The target was the UPF0102 protein HUU30_16570 from Pseudomonadota. Its binding site comprised the end of a helix, the proline-rich loop and strand that follow it, and the C-terminal tail of the sequence shown.

Target sequence: MDTKGWRTPDERRGAPAARRPATKPVGDAAEQRALAHLQRQGLELLERNYRLAGGPRVRGAEIDLILREPDGTLVFVEVRARHDRRAGGAAASVTAAKQRRIVRAAQHYLMRWPRLPPCRFDVVAIDGDHLQWLRAAFDAA

Starting binder, a 76-residue minibinder of three helices: SKEAWMQVFKALIGAAENFIKEIKAAGMTDEGKKIVKNLEKEMAELKKLVEQFGADDPQTIEEIQEYAALLVKFKQ

In silico complex, binder last:
């Protein structure tokens, strides 16, 4: 019982492949830095640029990175470049509207799991060479 | 953790509320009315459990899982 097949992403019920190949758009350097940092901290990448398609009256939503902690907690990550913000603390925050879209996408992602894992919403803020990982930056509510 | 389980509970409730809105917007058939009634009743009970025992209580977690399964069943 030590073959990799028995402990594949299917066993953990990670995200099924999207209808189209999960190809990364021409990349955001900040997103790459965030991913590298989080992986070095022990998180496992499950999906990048997860998209929930919109409907006639509903905007689509997306999540930059979806990772998993060793204890099984799913971590939904928004990557922000703080360097481009106005002065003041609000520039570091994800807007309420963006938070709601991320939460909606997470809701759909979670329902694909046969048993719900615990979860968290994080922000990685990158300001020039400085990276700040804001754990539990906002709530699903 | 306690906070992490509260997040999944909140996400589940949000998903259920969105589904209920979709059923109501599509025009309530007799079957749709039964689905909404069931989901709303079980949601109220689950909320009481989370308020009383916390989302990370092992018995409450099992109720969270059962409600998620119910929601998936009705969405099929």
């Amino acid at each position: 019982m030590d073959t990799k097949g028995w402990r594949t992403p299917d066993e953990r019920r990670g995200a099924p492949a999207a209808r189209r190949p999960a190809t990364k758009p021409v990349g955001d350097a900040a997103e790459q830095r965030a991913l590298a940092h989080l992986q070095r901290q022990g998180l496992e990448l499950l999906e990048r640029n997860y998209r929930l398609a919109g409907g006639p009256r509903v905007r689509g939503a997306e999540i930059d990175l979806i990772l998993r902690e060793p204890d099984g907690t799913l971590v939904f990550v928004e990557v922000r470049a703080r360097h481009d913000r106005r002065a003041g603390g609000a520039a570091a925050s994800v807007t309420a509207a963006k938070q709601r879209r991320i939460v909606r996408a997470a809701q759909h992602y979670l329902m694909r799991w046969p048993r719900l894992p615990p979860c968290r919403f994080d922000v990685v803020a990158i300001d020039g060479d400085h990276l700040q990982w804001l754990r539990a930056a906002f709530d699903a509510a | 953790s306690k906070e992490a389980w509260m997040q999944v509970f909140k996400a589940l409730i949000g998903a259920a509320e969105n589904f209920i809105k979709e059923i109501k917007a599509a025009g309530m058939t007799d079957e749709g009315k039964k689905i909404v009634k069931n989901l709303e009743k079980e949601m109220a009970e689950l909320k009481k459990l989370v308020e009383q025992f916390g989302a990370d209580d092992p018995q409450t977690i099992e109720e969270i899982q059962e409600y998620a399964a119910l929601l998936v069943k009705f969405k099929q």

All structures and outcomes were computed, so statements about binding describe predicted interface quality and were never tested experimentally.

In the starting model, binder helix 1 ran from target Pro118 and Cys119 past Leu110 to Gln107, while also reaching the target's tail at Asp139 to Ala141. Binder helix 3 lay against target Arg115 and Leu116 in the loop. Each trial mutated the best design so far, here called the working design, and was compared with it.

Trial 1 changed Gln59 to Glu and Ala68 to His, both in helix 3, and predicted binding was much stronger. Ala68 had rested on target Leu116 alone. The histidine kept that contact, reached target Met111 and hydrogen-bonded to the backbone of target Trp113, a combination suited to a flat ring with polar nitrogens. Binder Val8 also gained target Pro117 and Cys119, while binder Leu12 shifted from target Met111 to Leu116. Position 59 made no lasting contact, so His68 was the likelier contributor, although it was not tested alone. Both mutations were carried forward.

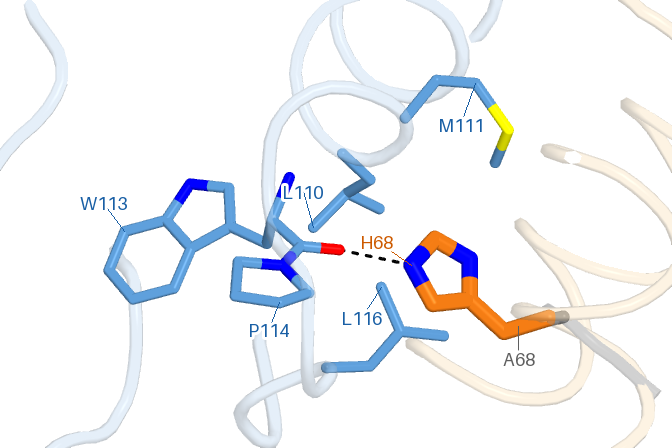
Ala68 to His beside target Met111, Trp113 and Leu116, with the old side chain gray, the new one orange and target residues blue. Throughout, dashed lines are the polar contacts of just the one model drawn; the text goes by what most predictions agree on, which may be fewer bonds.

Trial 2 combined Ala4 to Tyr, Ile61 to Trp and His68 to Val, and came out far behind in the prediction. The variant could not be placed reliably on the target. Ala4 had sat against target Pro118 with its backbone hydrogen-bonded to that of Cys119, perhaps leaving little room for tyrosine, while Ile61 had only grazed target Arg115. Valine also lacked the hydrogen-bonding side chain of His68.

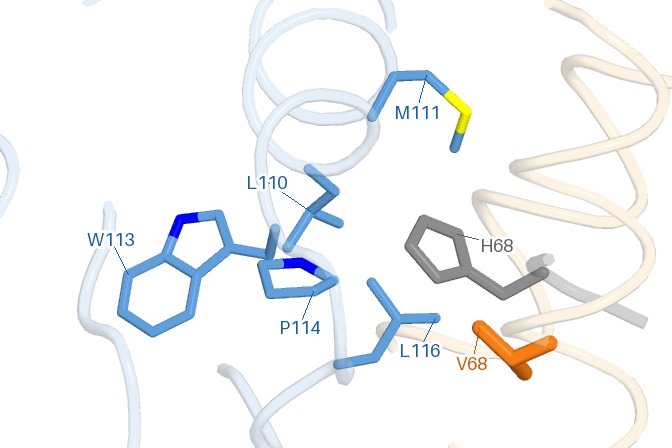
His68 to Val, overlaid on the working design's pose near target Met111, Trp113 and Leu116.

In trial 3, Gly14 to Gln and Asn18 to Ser in helix 1 lowered predicted affinity. Gln14 formed hydrogen bonds to target Gln107, which the glycine had scarcely reached, and to the backbone of target Ala140. However, the shorter Ser18 gave up the asparagine's bond to Gln107, and binder Val8 lost target Pro117 and Cys119. The added polar contacts apparently did not offset these losses.

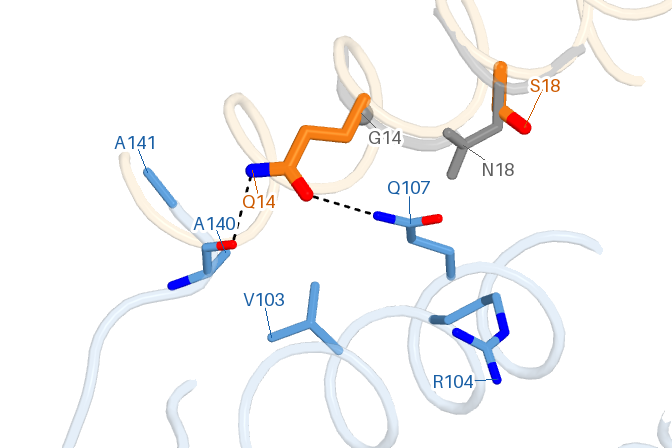
Gly14 to Gln and Asn18 to Ser, with target Arg104, Gln107 and Ala140.

Trial 4 introduced Ala4 to Ile, Trp5 to Ser and Asn18 to Ser, and predicted binding was greatly reduced. Ile4 still touched target Pro118 but lost the backbone bond to Cys119. The packing of Trp5 on target Pro117 and Pro118, a favorable pairing of aromatic and proline rings, disappeared, as did the bond from position 18 to target Gln107. The binder instead picked up the target's N-terminal Met1, Gly5 and Trp6, seemingly a poor exchange.

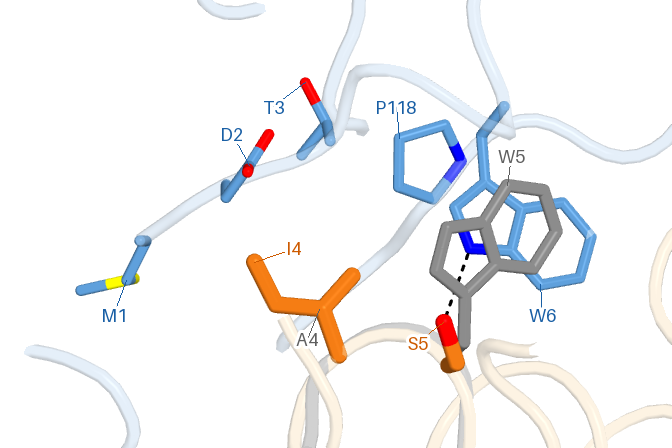
Ala4 to Ile and Trp5 to Ser near target Met1, Trp6 and Pro118, with the old binder overlaid on the new pose.

With Val8 to Pro and Gln65 to Lys, trial 5 gave much weaker predicted binding. No dependable complex emerged. Val8 had occupied the middle of the hydrophobic patch around target Leu110, Leu116 and Pro118, and proline may have distorted helix 1 there. Lysine may also have failed to reproduce the hydrogen bond from Gln65 to the backbone of target Leu116.

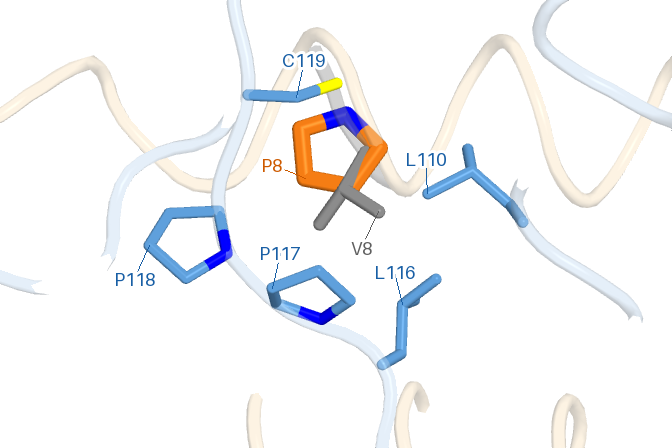
Val8 to Pro, with target Leu110 and Leu116 to Cys119.

Trial 6 changed Trp5 to Leu, Ala15 to Trp and His68 to Ala, and predicted affinity fell sharply. The binder's position became uncertain. The mutations removed the rings that had met the target's prolines and Met111, and put a bulky side chain where Ala15 had fitted against target Gln107. Any of these could have contributed.

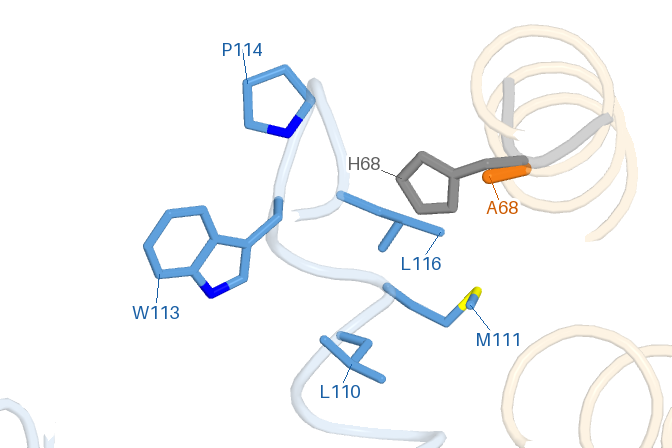
His68 to Ala, superimposed on the working design's pose beside target Met111, Trp113 and Leu116.

In trial 7, Val8 to Ala and Thr60 to Val left predicted binding essentially unchanged. Ala8 retained target Leu116 and Pro118 but no longer reached Leu110, Pro117 or Cys119, and position 60 stayed off the interface. New contacts from binder Trp5 to target Leu116 and from binder His68 to target Arg115 may have compensated for the smaller side chain. Neither mutation was retained.

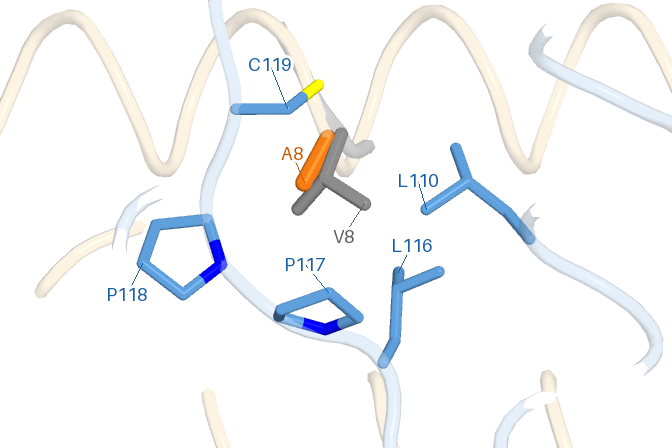
Val8 to Ala, with target Leu110, Leu116 and Pro118.

Trial 8 tested Gln7 to Met, Val8 to Phe and His68 to Phe, which put the variant far behind in the prediction. It had no well-defined binding mode. Methionine could not replace the hydrogen bonds from Gln7 to target Asp139 and the Ala140 backbone, nor phenylalanine the bond from His68 to target Trp113. Phe8 may also have been too large for the space that valine had filled.

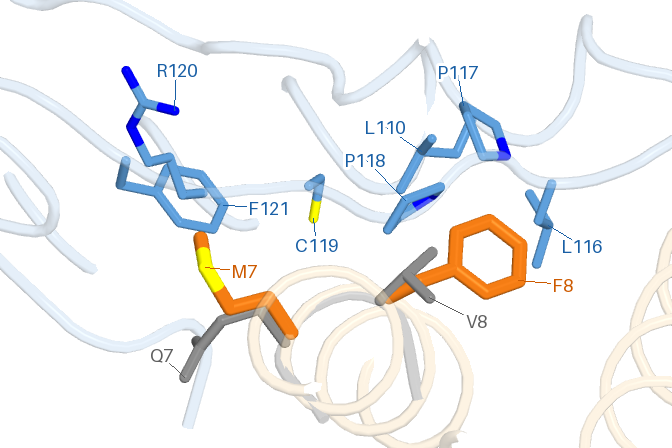
Val8 to Phe and Gln7 to Met, overlaid on the working design's pose near target Leu110 and Leu116 to Phe121.

Trial 9 paired Glu62 to Ser with His68 to Trp, and predicted binding was weaker. Tryptophan preserved the histidine's contacts, including the bond to the backbone of target Trp113, and added target Leu110. Yet binder Val8 lost Leu110 and binder Leu71 lost target Met111, suggesting that the larger ring displaced its neighbors. Ser62 also gave up the salt bridge to target Arg115, so the cost could not be assigned to either mutation alone.

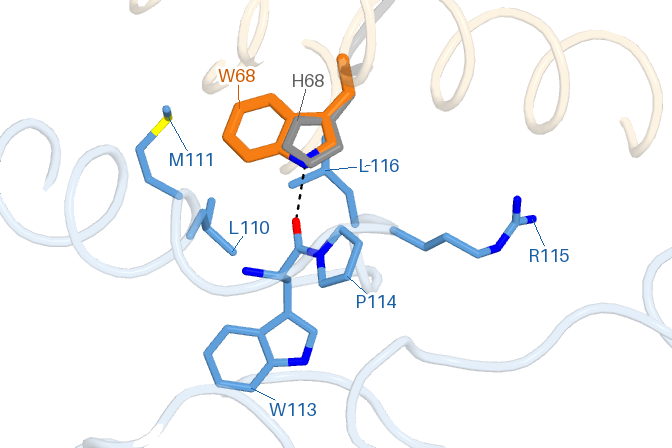
His68 to Trp near target Leu110, Met111, Trp113 and Leu116, with the old binder overlaid on the new pose.

Glu22 to Lys and His68 to Ala, in trial 10, gave much lower predicted affinity. The model did not settle on a placement. Glu22 had made no persistent target contact, so losing the hold of His68 on target Met111 and Trp113 was the simpler explanation, though the charge reversal could also have mattered.

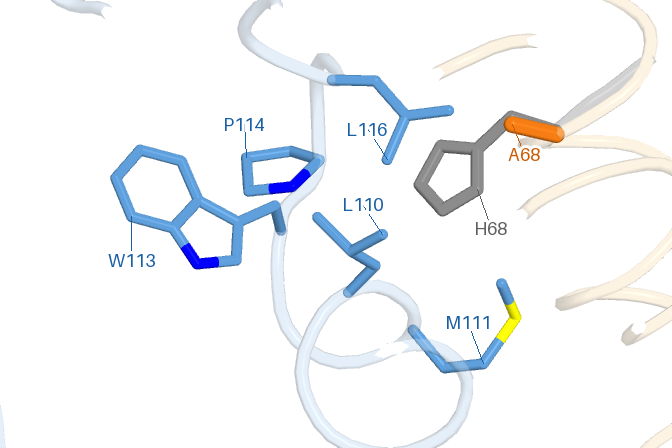
His68 to Ala, shown in the working design's pose with target Met111, Trp113 and Leu116.

Trial 11 changed Gln7 to His and Gln65 to Phe, and predicted binding was sharply reduced. No reliable complex was obtained. Both glutamines had hydrogen-bonded to the target's backbone, Gln7 at Ala140 and Gln65 at Leu116. Histidine may have lacked the geometry for the first bond, and phenylalanine had no polar group for the second.

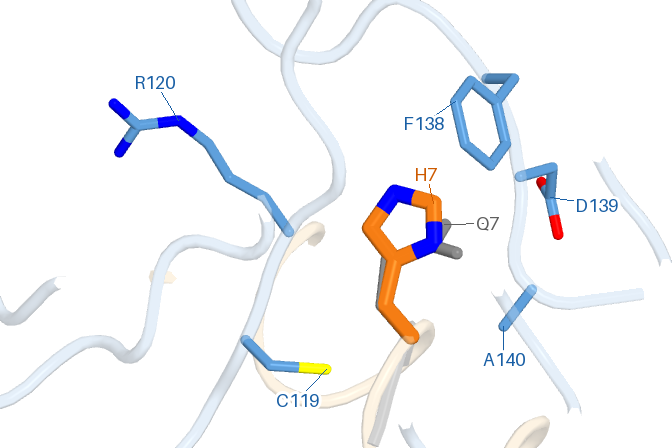
Gln7 to His, overlaid on the working design's pose near target Cys119, Asp139 and Ala140.

In trial 12, Gln65 to Asp and His68 to Trp made predicted binding much weaker. Trp68 had allowed a defined interface in trial 9, but here the placement was unresolved, which cast suspicion on Asp65. Shorter than glutamine and negatively charged, aspartate probably could not maintain the same bond to the backbone of target Leu116.

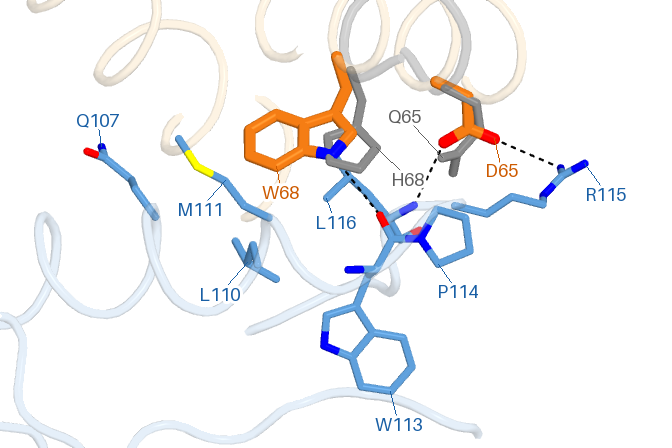
His68 to Trp and Gln65 to Asp, with target Met111, Trp113, Arg115 and Leu116.

Trial 13 carried Ala4 to Ile and Lys10 to Tyr and finished far behind in the prediction. The variant found no convincing position. Tyrosine removed the charge that had paired Lys10 with target Asp139. The branched isoleucine may have hindered the close backbone approach to target Cys119, consistent with the loss of that bond in trial 4.

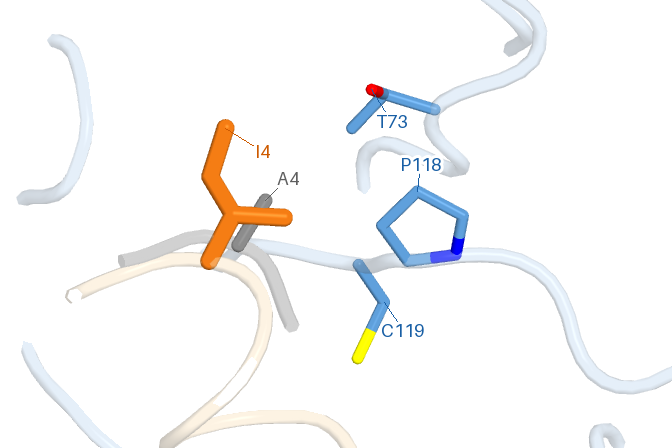
Ala4 to Ile, with target Thr73, Pro118 and Cys119.

Trial 14 changed Gln7 to Arg and Asn18 to Tyr, and predicted affinity was lower. Arg7 formed a salt bridge with target Asp139, but binder Lys10 lost its own, so one ion pair seemed merely to replace another. The bond to the backbone of target Ala140 also vanished. Tyr18 leaned on target Arg104 instead of bonding to Gln107, and binder Val8 lost target Leu110 and Pro117.

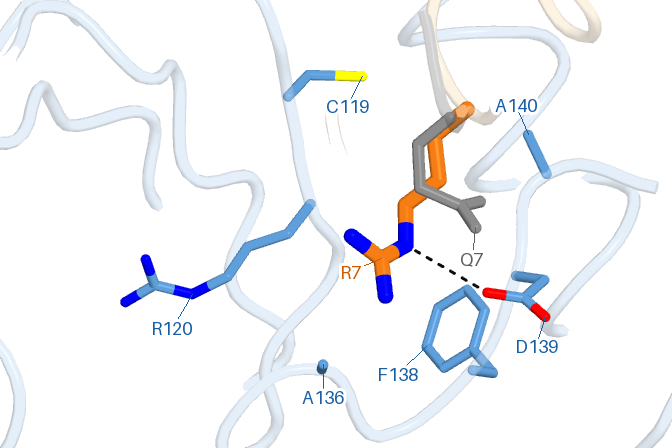
Gln7 to Arg, with target Cys119, Arg120, Asp139 and Ala140.

Trial 15 combined Ala44 to Lys, Phe53 to Tyr and Lys75 to Met, and predicted binding was improved. Positions 44 and 53, in helix 2, had no sustained target contact before or after. Position 75, at the end of helix 3, lay against target Met111 in both designs, so the contacts alone did not explain the gain. Uncharged methionine was plausibly a better partner for that nonpolar side chain, but indirect effects from helix 2 remained possible. All three mutations entered the working design.

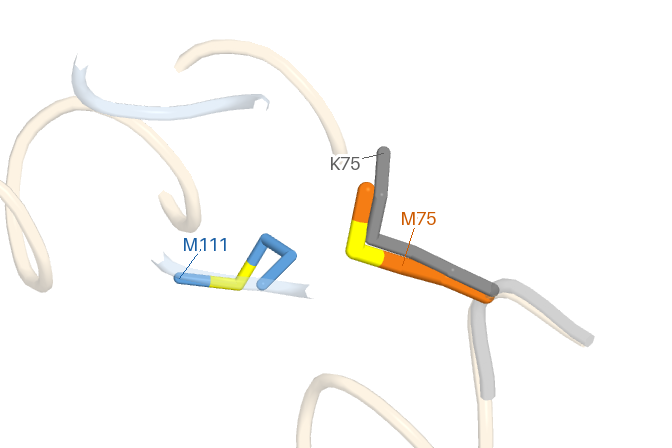
Lys75 to Met beside target Met111.

In trial 16, Val8 to Glu, Lys34 to Glu and His68 to Phe greatly reduced predicted binding. The complex could not be modelled with confidence. Glu8 would have brought a charge into the patch around target Leu110 and Leu116, and Phe68 could not bond to the backbone of target Trp113. Lys34, in helix 2, had been off the interface.

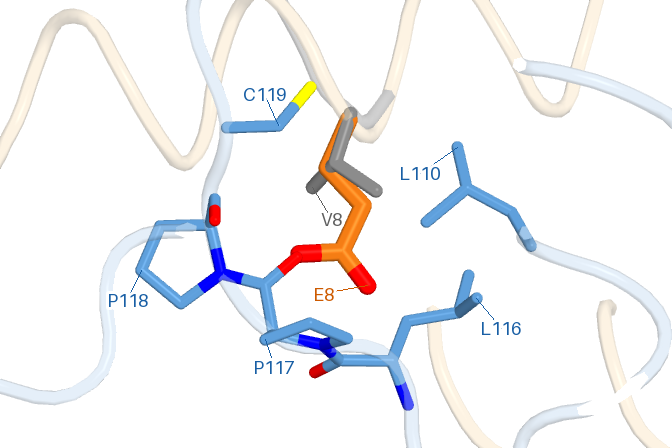
Val8 to Glu, overlaid on the working design's pose near target Leu110, Leu116 and Pro118.

Trial 17 introduced Ala4 to Met, His68 to Met and Met75 to Leu, and predicted affinity was far lower. No trustworthy placement resulted. Met4 may have crowded target Pro118, and Met68 offered packing without the histidine's hydrogen bond. The effect of leucine at position 75, opposite target Met111, could not be separated from these.

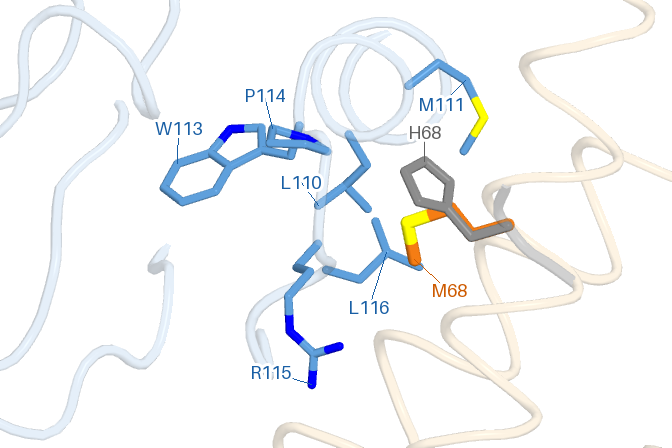
His68 to Met, superimposed on the working design's pose beside target Met111, Trp113 and Leu116.

Trial 18, with Val8 to Ala and Leu12 to Gly, came out behind in the prediction. Ala8 only brushed target Leu116 to Cys119, and Gly12 lost the leucine's contact with Leu116. Because Ala8 had been tolerated in trial 7, the cost probably came from Gly12, which could also loosen the helix, or from thinning both positions together.

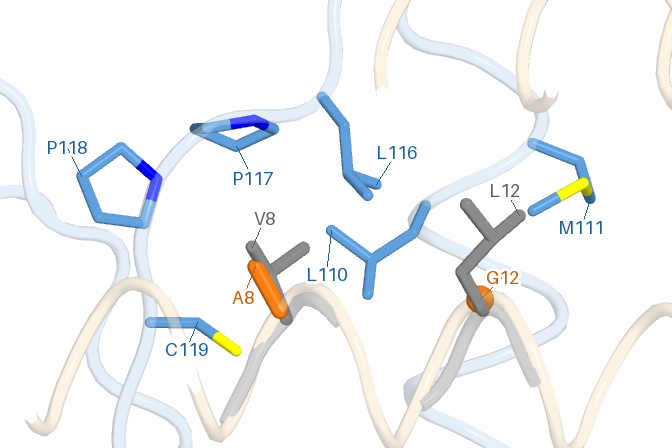
Val8 to Ala and Leu12 to Gly, with target Leu110, Met111 and Leu116 to Cys119.

The best design overall came from trial 15 and carried Ala44 to Lys, Phe53 to Tyr, Gln59 to Glu, Ala68 to His and Lys75 to Met. Its interface was modelled with confidence, and its predicted binding was much stronger than that of the starting binder.

Final sequence: SKEAWMQVFKALIGAAENFIKEIKAAGMTDEGKKIVKNLEKEMKELKKLVEQYGADDPETIEEIQEYHALLVKFMQ

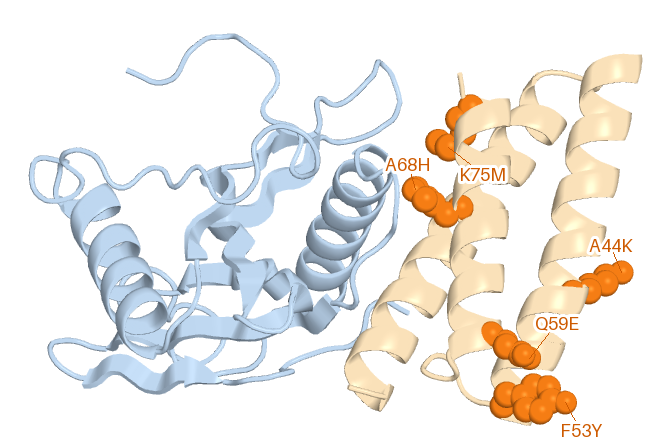
The whole final complex, with the target pale blue, the binder pale orange and side chains that differ from the start as orange spheres.

Overall, the predictions favored a binder that covered the target's nonpolar surface from Leu110 to Pro118 while hydrogen-bonding to the nearby backbone. On binder helix 1, this meant a small Ala4 beside target Cys119, an aromatic Trp5 on the prolines, and a compact nonpolar residue at position 8 supported by Leu12. On helix 3, it meant Gln65 and His68 to bond to the loop backbone, with Leu71 and Met75 against target Met111. Around this core, the favored designs paired binder Gln7 and Lys10 with target Asp139, binder Asn18 with target Gln107, and binder Glu62 with target Arg115.

The predictions disfavored variants with bulk at binder position 4, with proline, a negative charge or an aromatic ring at position 8, or with glycine at position 12. They also disfavored every variant that replaced Gln7, Gln65 or His68, even when new contacts appeared. Because mutations were always made in groups, these preferences for individual positions remained inferences.